# Side-chain replacements in a minibinder against a DUF1493 protein

The starting design was a helical minibinder of 80 residues, and the prediction could not place it on its target with any confidence. That target was a DUF1493 domain-containing protein from Enterobacterales, and the sequence used may be just one domain of it. Every structure and outcome here was computed, and none was measured.

The target sequence: MMSTEDGVRALIKKHFWEMADEDSLSTGQYCVLPEDALAFFEEYFAVFNLNYSSFDFRKYFPQEGIFFLPNAMLPDYLKSDKHQPSPLTVQMLIASAKAGCWIDD

The starting binder: SKPEENLERKIIREMRLSVEALKAIREELRENGGKLKELLLSWAYMLLDEIKSLMKEYNIEDEEILKEAERILEEIKALA

The predicted pose of the binder on its target:
Amino acid sequence: MMSTEDGVRALIKKHFWEMADEDSLSTGQYCVLPEDALAFFEEYFAVFNLNYSSFDFRKYFPQEGIFFLPNAMLPDYLKSDKHQPSPLTVQMLIASAKAGCWIDD
Amino acid sequence: SKPEENLERKIIREMRLSVEALKAIREELRENGGKLKELLLSWAYMLLDEIKSLMKEYNIEDEEILKEAERILEEIKALA
């Protein structure tokens, strides 16, 4: 029987590659594309039956937008987020799966 | 996926975002009968220039994106 930690690591390797605990999906040299992250999280939340009500995807994968266009003139799906990506580490994925809910403090 | 493949996909997404912004400008002109037309037209030219700049900088050839962007710009020019 696979531990929760082993299950999370296997899912990461299934979608991406083997990552260390400190590696991040959202930052660093080998960060992933937002659409690939969405596919991963769809399966991750389902497989581990997590309460993801607190999960804010754009915190980690901000919309880049178009720098010279004011957000006020754009529909929400075109708006630029102004913050930098927060790191989304393998350690956070393991901790959240063990807790049964998204934890990012 | 490889970092270089991810970079190209990211740049293509940025060009697609610019095409969507061109569509938004076109709709704004259709709804408001050309108010702020010079500003909107200026932004439309900047969007096309951004697409071309990205293609050149990253050596990306995507005739479909460029043709679509140019077609929408012509519609914007006619509305303005």

Each design made one replacement in the running best, initially the starting binder, and was compared with it.

1. R13P, in the binder's first helix, came out behind in the prediction. Neither version had a reliable placement, so contacts could not explain the difference. Proline lacks the backbone NH that a helix uses for hydrogen bonding, and it may have disturbed the helix itself.

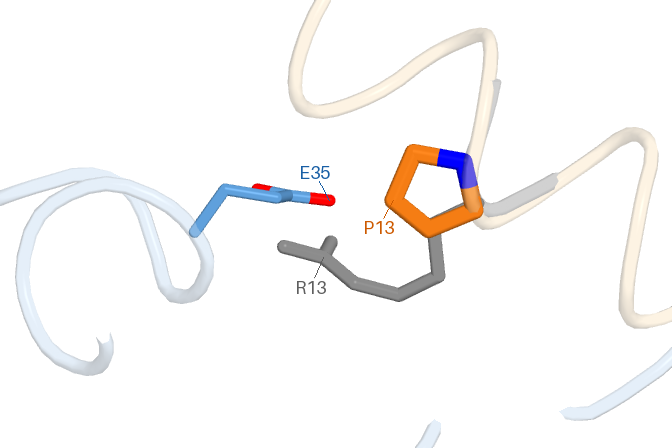
R13P near target Glu35, with the old binder laid onto the new pose, the old side chain in gray, the new one in orange and target residues in blue. Dashes in these pictures mark polar contacts in a single prediction; some don't hold up in repeat predictions, and the text doesn't count them.

2. W43M, in the second helix, was expected to hurt. A broad aromatic ring gave way to a slimmer, flexible side chain, but with the binder's position uncertain before and after, no particular contact could be blamed.

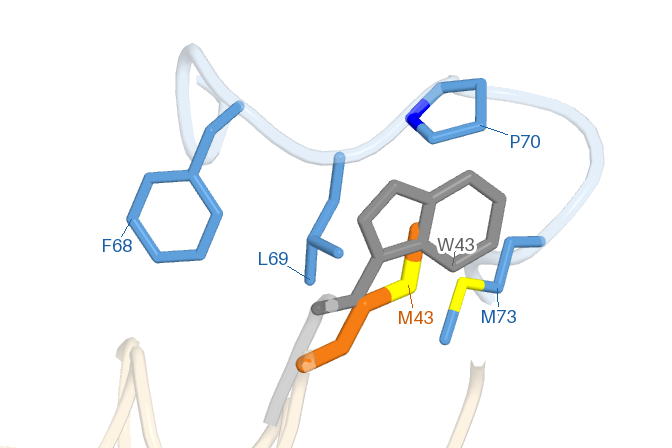
W43M with target Phe68, Leu69, Pro70 and Met73.

3. R9I, back in the first helix, was inferior by the score. It exchanged a long, positively charged side chain for a branched hydrocarbon. The complex remained unresolved, which left the reason open.

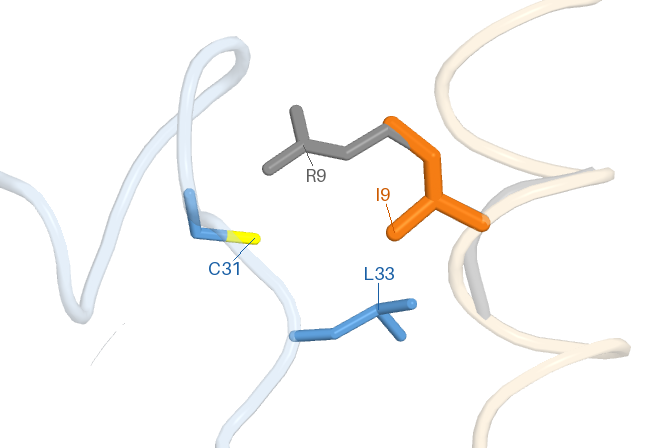
R9I beside target Cys31 and Leu33, with the old binder overlaid on the new pose.

4. E20R reversed a charge further along the first helix and was predicted to be damaging. Again there was no dependable interface to interpret, and the starting binder remained the running best.

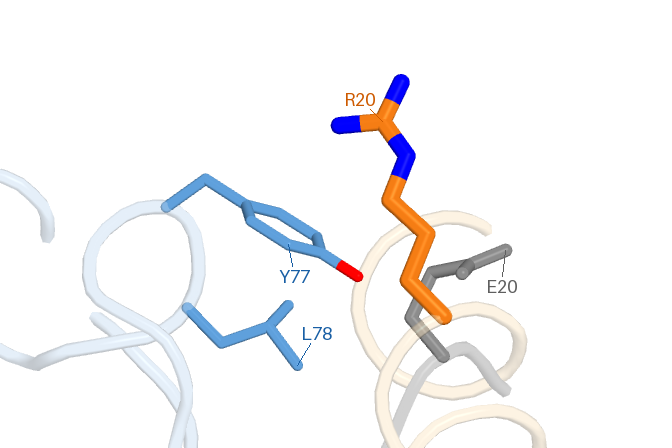
E20R with target Tyr77 and Leu78.

5. L47G, in the second helix, came out ahead in the prediction. The binder now took up a confident position, with its Gly47 just grazing target Phe68. Glycine usually costs a helix some stability and offers almost no packing surface, so the likely benefit was space: the leucine may have stood in the way of the target's aromatic ring. This design became the running best.

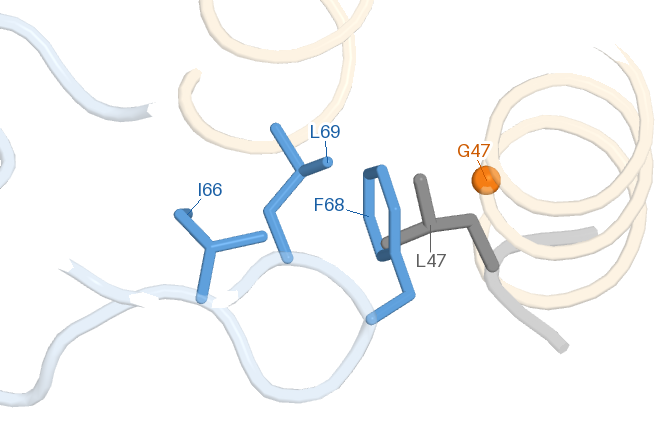
L47G with target Ile66, Phe68 and Leu69.

6. A21Y, in the first helix, was predicted to be severely damaging. Binder Ala21 had rested against target Ile66 and Phe68, whereas the tyrosine version could no longer be placed reliably. Those hydrophobic neighbours might seem to invite a ring, but there was apparently no room for one.

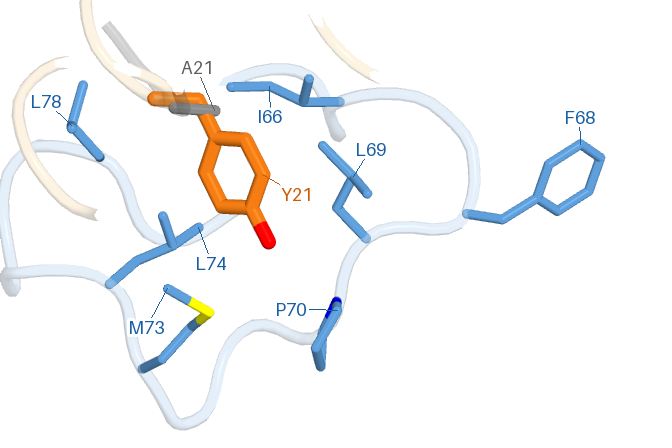
A21Y among target Ile66, Phe68, Leu69, Pro70, Met73, Leu74 and Leu78.

7. R13Y was predicted to be tolerated, with no real change either way. Binder Arg13 had lain against target Pro34 and formed a salt bridge with Glu35. The tyrosine only brushed target Glu35 and Gln63, and binder Pro3 lost its contact with target Tyr30. The contacts did not explain why these losses cost so little. The running best kept its arginine.

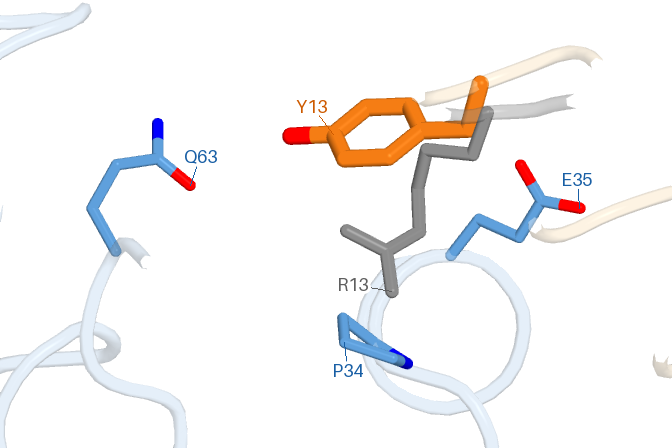
R13Y with target Pro34, Glu35 and Gln63.

8. A21G was predicted to strengthen binding. Where the alanine had pressed on target Ile66 and Phe68, glycine made only faint contact with those two and Leu69. Binder Ile25, a helical turn along, gained packing against target Phe68, although binder Glu20 lost a hydrogen bond to target Tyr77. Removing a single methyl group probably let the helix settle more comfortably against this loop. The replacement was carried forward with L47G.

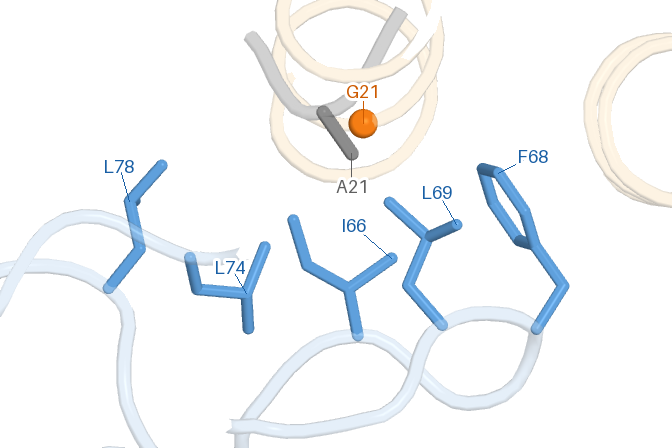
A21G with target Ile66, Phe68, Leu69, Leu74 and Leu78.

9. G21Q came out far behind in the prediction. Glycine's light touch on target Ile66, Phe68 and Leu69 gave way to a complex with no trustworthy arrangement. A long side chain ending in a polar amide was presumably a poor fit for such a tight, oily spot.

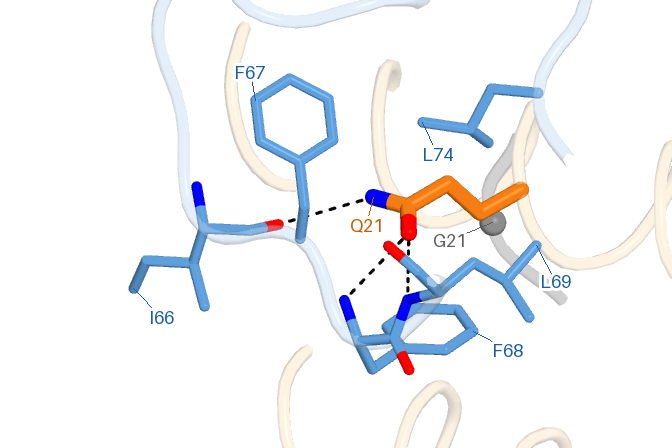
G21Q with target Ile66, Phe67, Phe68, Leu69 and Leu74.

10. R9E was predicted to weaken binding. Binder Arg9 had done two jobs, packing against target Leu33 and pairing with the charge of target Asp36. Glutamate kept the packing but put a negative charge next to the aspartate. That repulsion, in place of a salt bridge, was the likely cost, and new packing between binder Arg13 and target Glu35 did not make up for it.

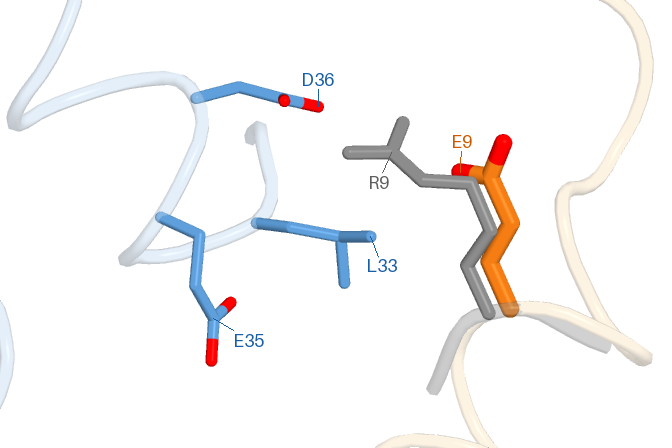
R9E with target Leu33, Glu35 and Asp36.

11. A24V, in the first helix, was predicted to be advantageous. Binder Ala24 had scarcely reached target Leu69, Met73 and Leu74, while valine packed against all three. Its two additional carbons seem to have filled a hydrophobic gap, only one turn away from the cramped position 21. Val24 joined the two glycines in the running best.

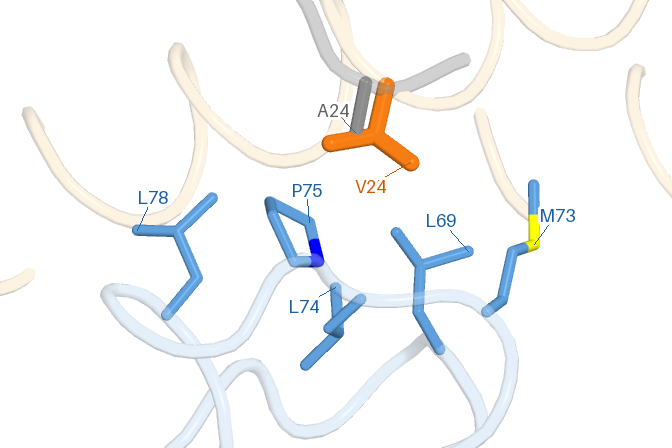
A24V with target Leu69, Met73, Leu74, Pro75 and Leu78.

12. R9E, now made alongside Val24, was inferior by the score. The salt bridge to target Asp36 again became a meeting of like charges, and this time the packing on target Leu33 went too. Binder Arg13 gained packing on target Glu35, while binder Val24 lost it on target Leu74. Seeing the same outcome in two backgrounds supported the idea that charge mattered here.

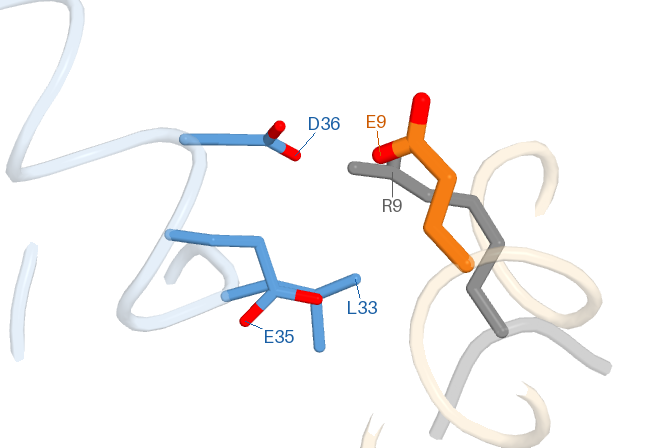
R9E in the Val24 background, beside target Leu33, Glu35 and Asp36.

13. W43Y came out about level in the prediction. Tryptophan and tyrosine both lay against target Leu69 and Pro70, which suggested that a single ring supplied enough surface. Flat aromatic faces often pair well with proline. The running best retained Trp43.

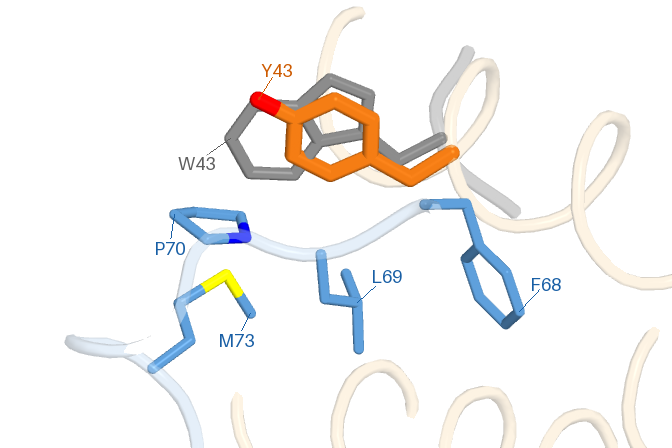
W43Y with target Phe68, Leu69, Pro70 and Met73.

14. G21D was expected to hurt badly. Glycine had skimmed target Ile66, Phe68 and Leu69, and with aspartate the binder lost its well-defined position. Besides the probable crowding, a carboxylate here would have had to shed water among side chains that could offer it no polar partner.

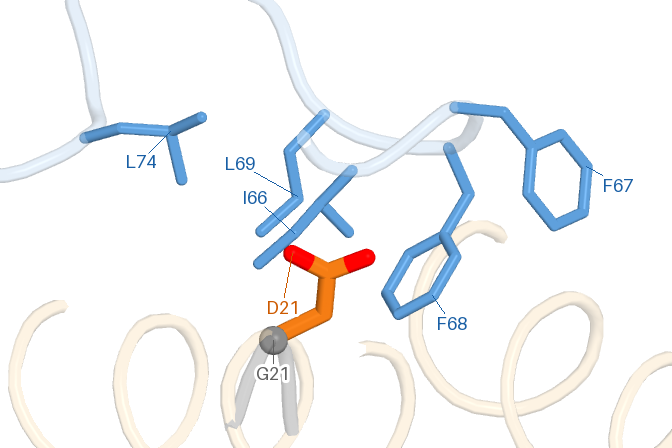
G21D laid onto the earlier design's pose, with target Ile66, Phe67, Phe68, Leu69 and Leu74.

15. L17R, in the first helix, was superior by the score. The leucine had made only glancing contact with target Gly65, Ile66 and Leu78. Arginine hydrogen-bonded to the backbone of Gly65 and packed against Ile66, a combination that suits a long side chain with a polar tip. Elsewhere, binder Asn6 traded packing on target Leu33 for packing on Trp17 and a hydrogen bond to the Cys31 backbone. Binder Lys10 gained a hydrogen bond to the backbone of target Gln29, while binder Val24 lost its packing on target Leu74. The benefit may therefore have been spread along the helix. Arg17 was carried forward.

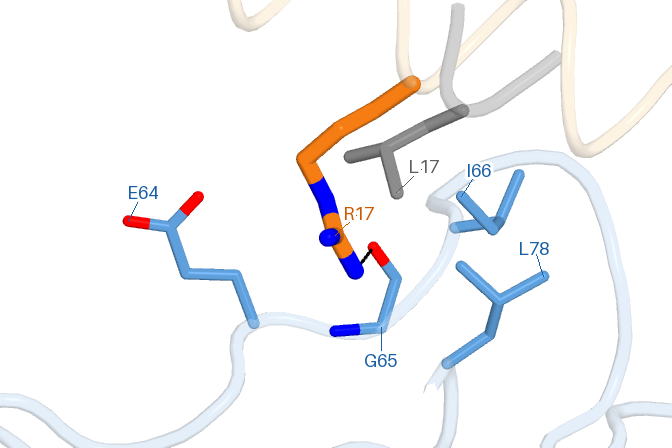
L17R with target Glu64, Gly65, Ile66 and Leu78.

16. G21S was predicted to weaken binding greatly. Serine packed against target Ile66 and Phe68, which glycine had only brushed, but its neighbours paid a price. Binder Arg17 gave up both its bond to target Gly65 and its packing on Ile66, bonding to the backbone of target Glu64 instead. Binder Leu22 lost target Phe68, though binder Trp43 gained target Met73. Even this small side chain appeared to push the interface out of alignment.

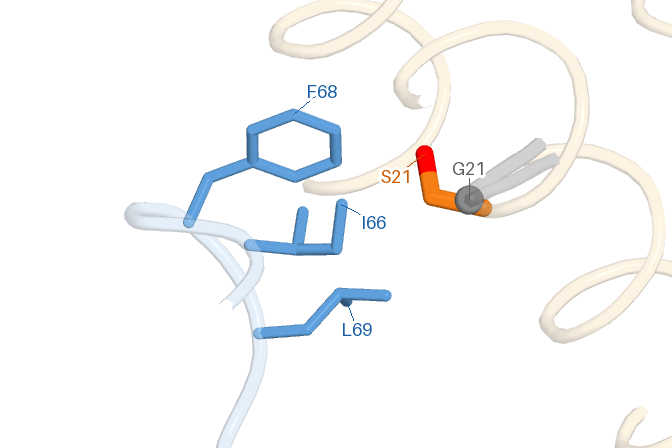
G21S with target Ile66, Phe68 and Leu69.

17. W43Y, repeated with Arg17 in place, was predicted to be tolerated, without a clear gain or loss. Either ring covered target Leu69 and Pro70, as before, so the two again looked interchangeable. The running best was unchanged.

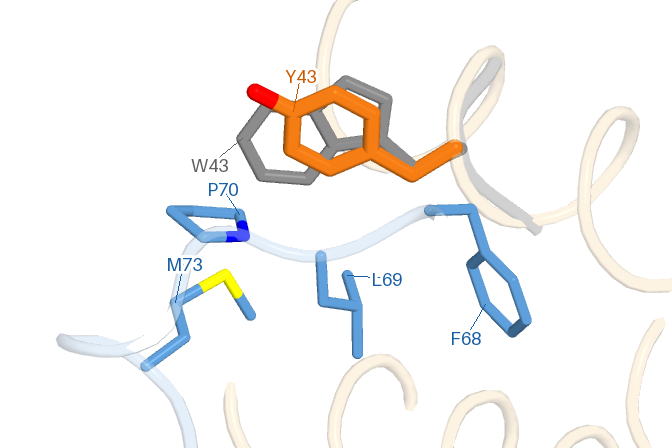
W43Y in the Arg17 background, beside target Phe68, Leu69, Pro70 and Met73.

18. N6W, near the start of the first helix, came out behind in the prediction. Tryptophan preserved the hydrogen bond to the backbone of target Cys31 and packed on target Tyr30, Cys31 and Leu33 in place of Trp17. Binder Trp43 also picked up target Met73. However, binder Pro3 lost target Trp17, and binder Lys10 lost its hydrogen bonds to the target backbone at Gln29 and Cys31. The bulky ring probably disrupted more than its own packing was worth.

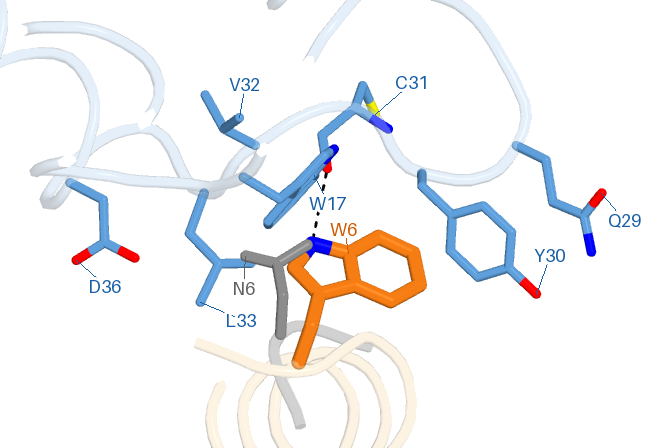
N6W with target Trp17, Gln29, Tyr30, Cys31, Val32, Leu33 and Asp36.

19. G21I was far inferior by the score. Glycine had fitted lightly against target Ile66, Phe68 and Leu69, but isoleucine left the binder without a credible placement. Since isoleucine matched those neighbours in hydrophobicity, size was the simplest explanation, and it fitted every other residue tried at this position.

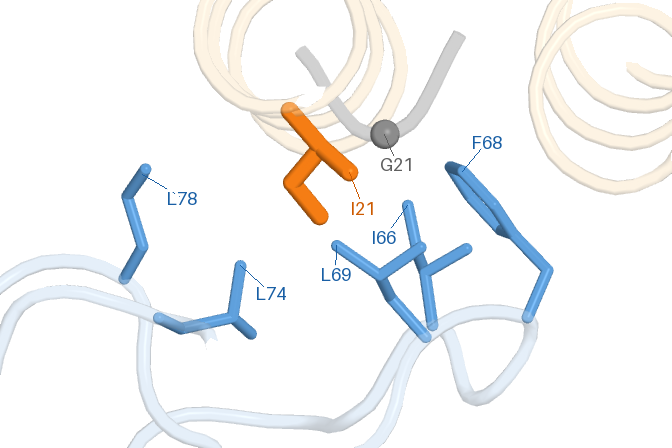
G21I with target Ile66, Phe68, Leu69, Leu74 and Leu78.

The best design overall was design 15, which carried L17R/A21G/A24V/L47G. It came out far ahead of the starting binder in the prediction, and its interface was modelled with confidence.

Its sequence: SKPEENLERKIIREMRRSVEGLKVIREELRENGGKLKELLLSWAYMGLDEIKSLMKEYNIEDEEILKEAERILEEIKALA

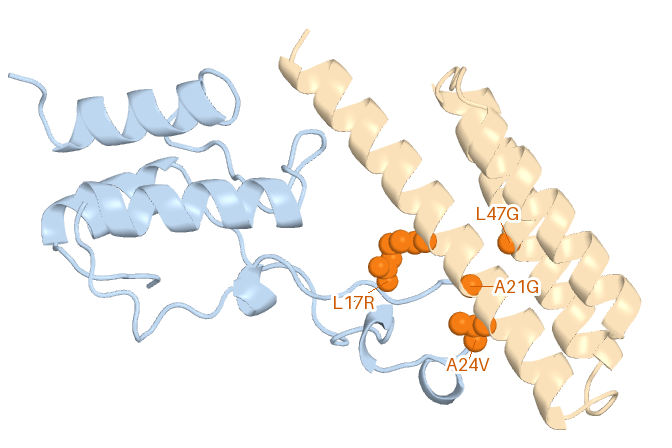
The whole final complex, with the target in pale blue, the binder in pale orange and the side chains that differ from the start as orange spheres.

So what did this target want from a binder? The predictions favored room for the hydrophobic loop around target Phe68, provided by glycine at binder positions 21 and 47, with nonpolar side chains surrounding that space. Binder Leu22, Ile25 and Met46 met target Phe68, while binder Val24 covered target Leu69 and Met73 better than alanine had. An aromatic ring at position 43, either tryptophan or tyrosine, lay against target Leu69 and Pro70.

Along the first helix, the predictions favored polar side chains that could also pack. Binder Arg9 paired with target Asp36, and binder Asn6, Lys10 and Arg17 hydrogen-bonded to the backbone of the target's loops. In the final model, binder Glu20 bonded to target Tyr77, and binder Arg13 formed salt bridges with target Glu35 and Glu64, although tyrosine had served about as well at position 13 in an earlier background. Binder Lys10, Leu22, Ile25 and Met46 were never varied, so their roles rested on modelled contacts alone.

The chief thing to avoid, by these predictions, was any side chain at position 21, where alanine was inferior to glycine and everything larger that was tried was far worse. Leucine at 47, a negative charge at 9 and tryptophan at 6 were also disfavored. Pro13, Met43, Ile9 and Arg20 each fell behind as well, but they were tried only in a binder that had no settled position on the target.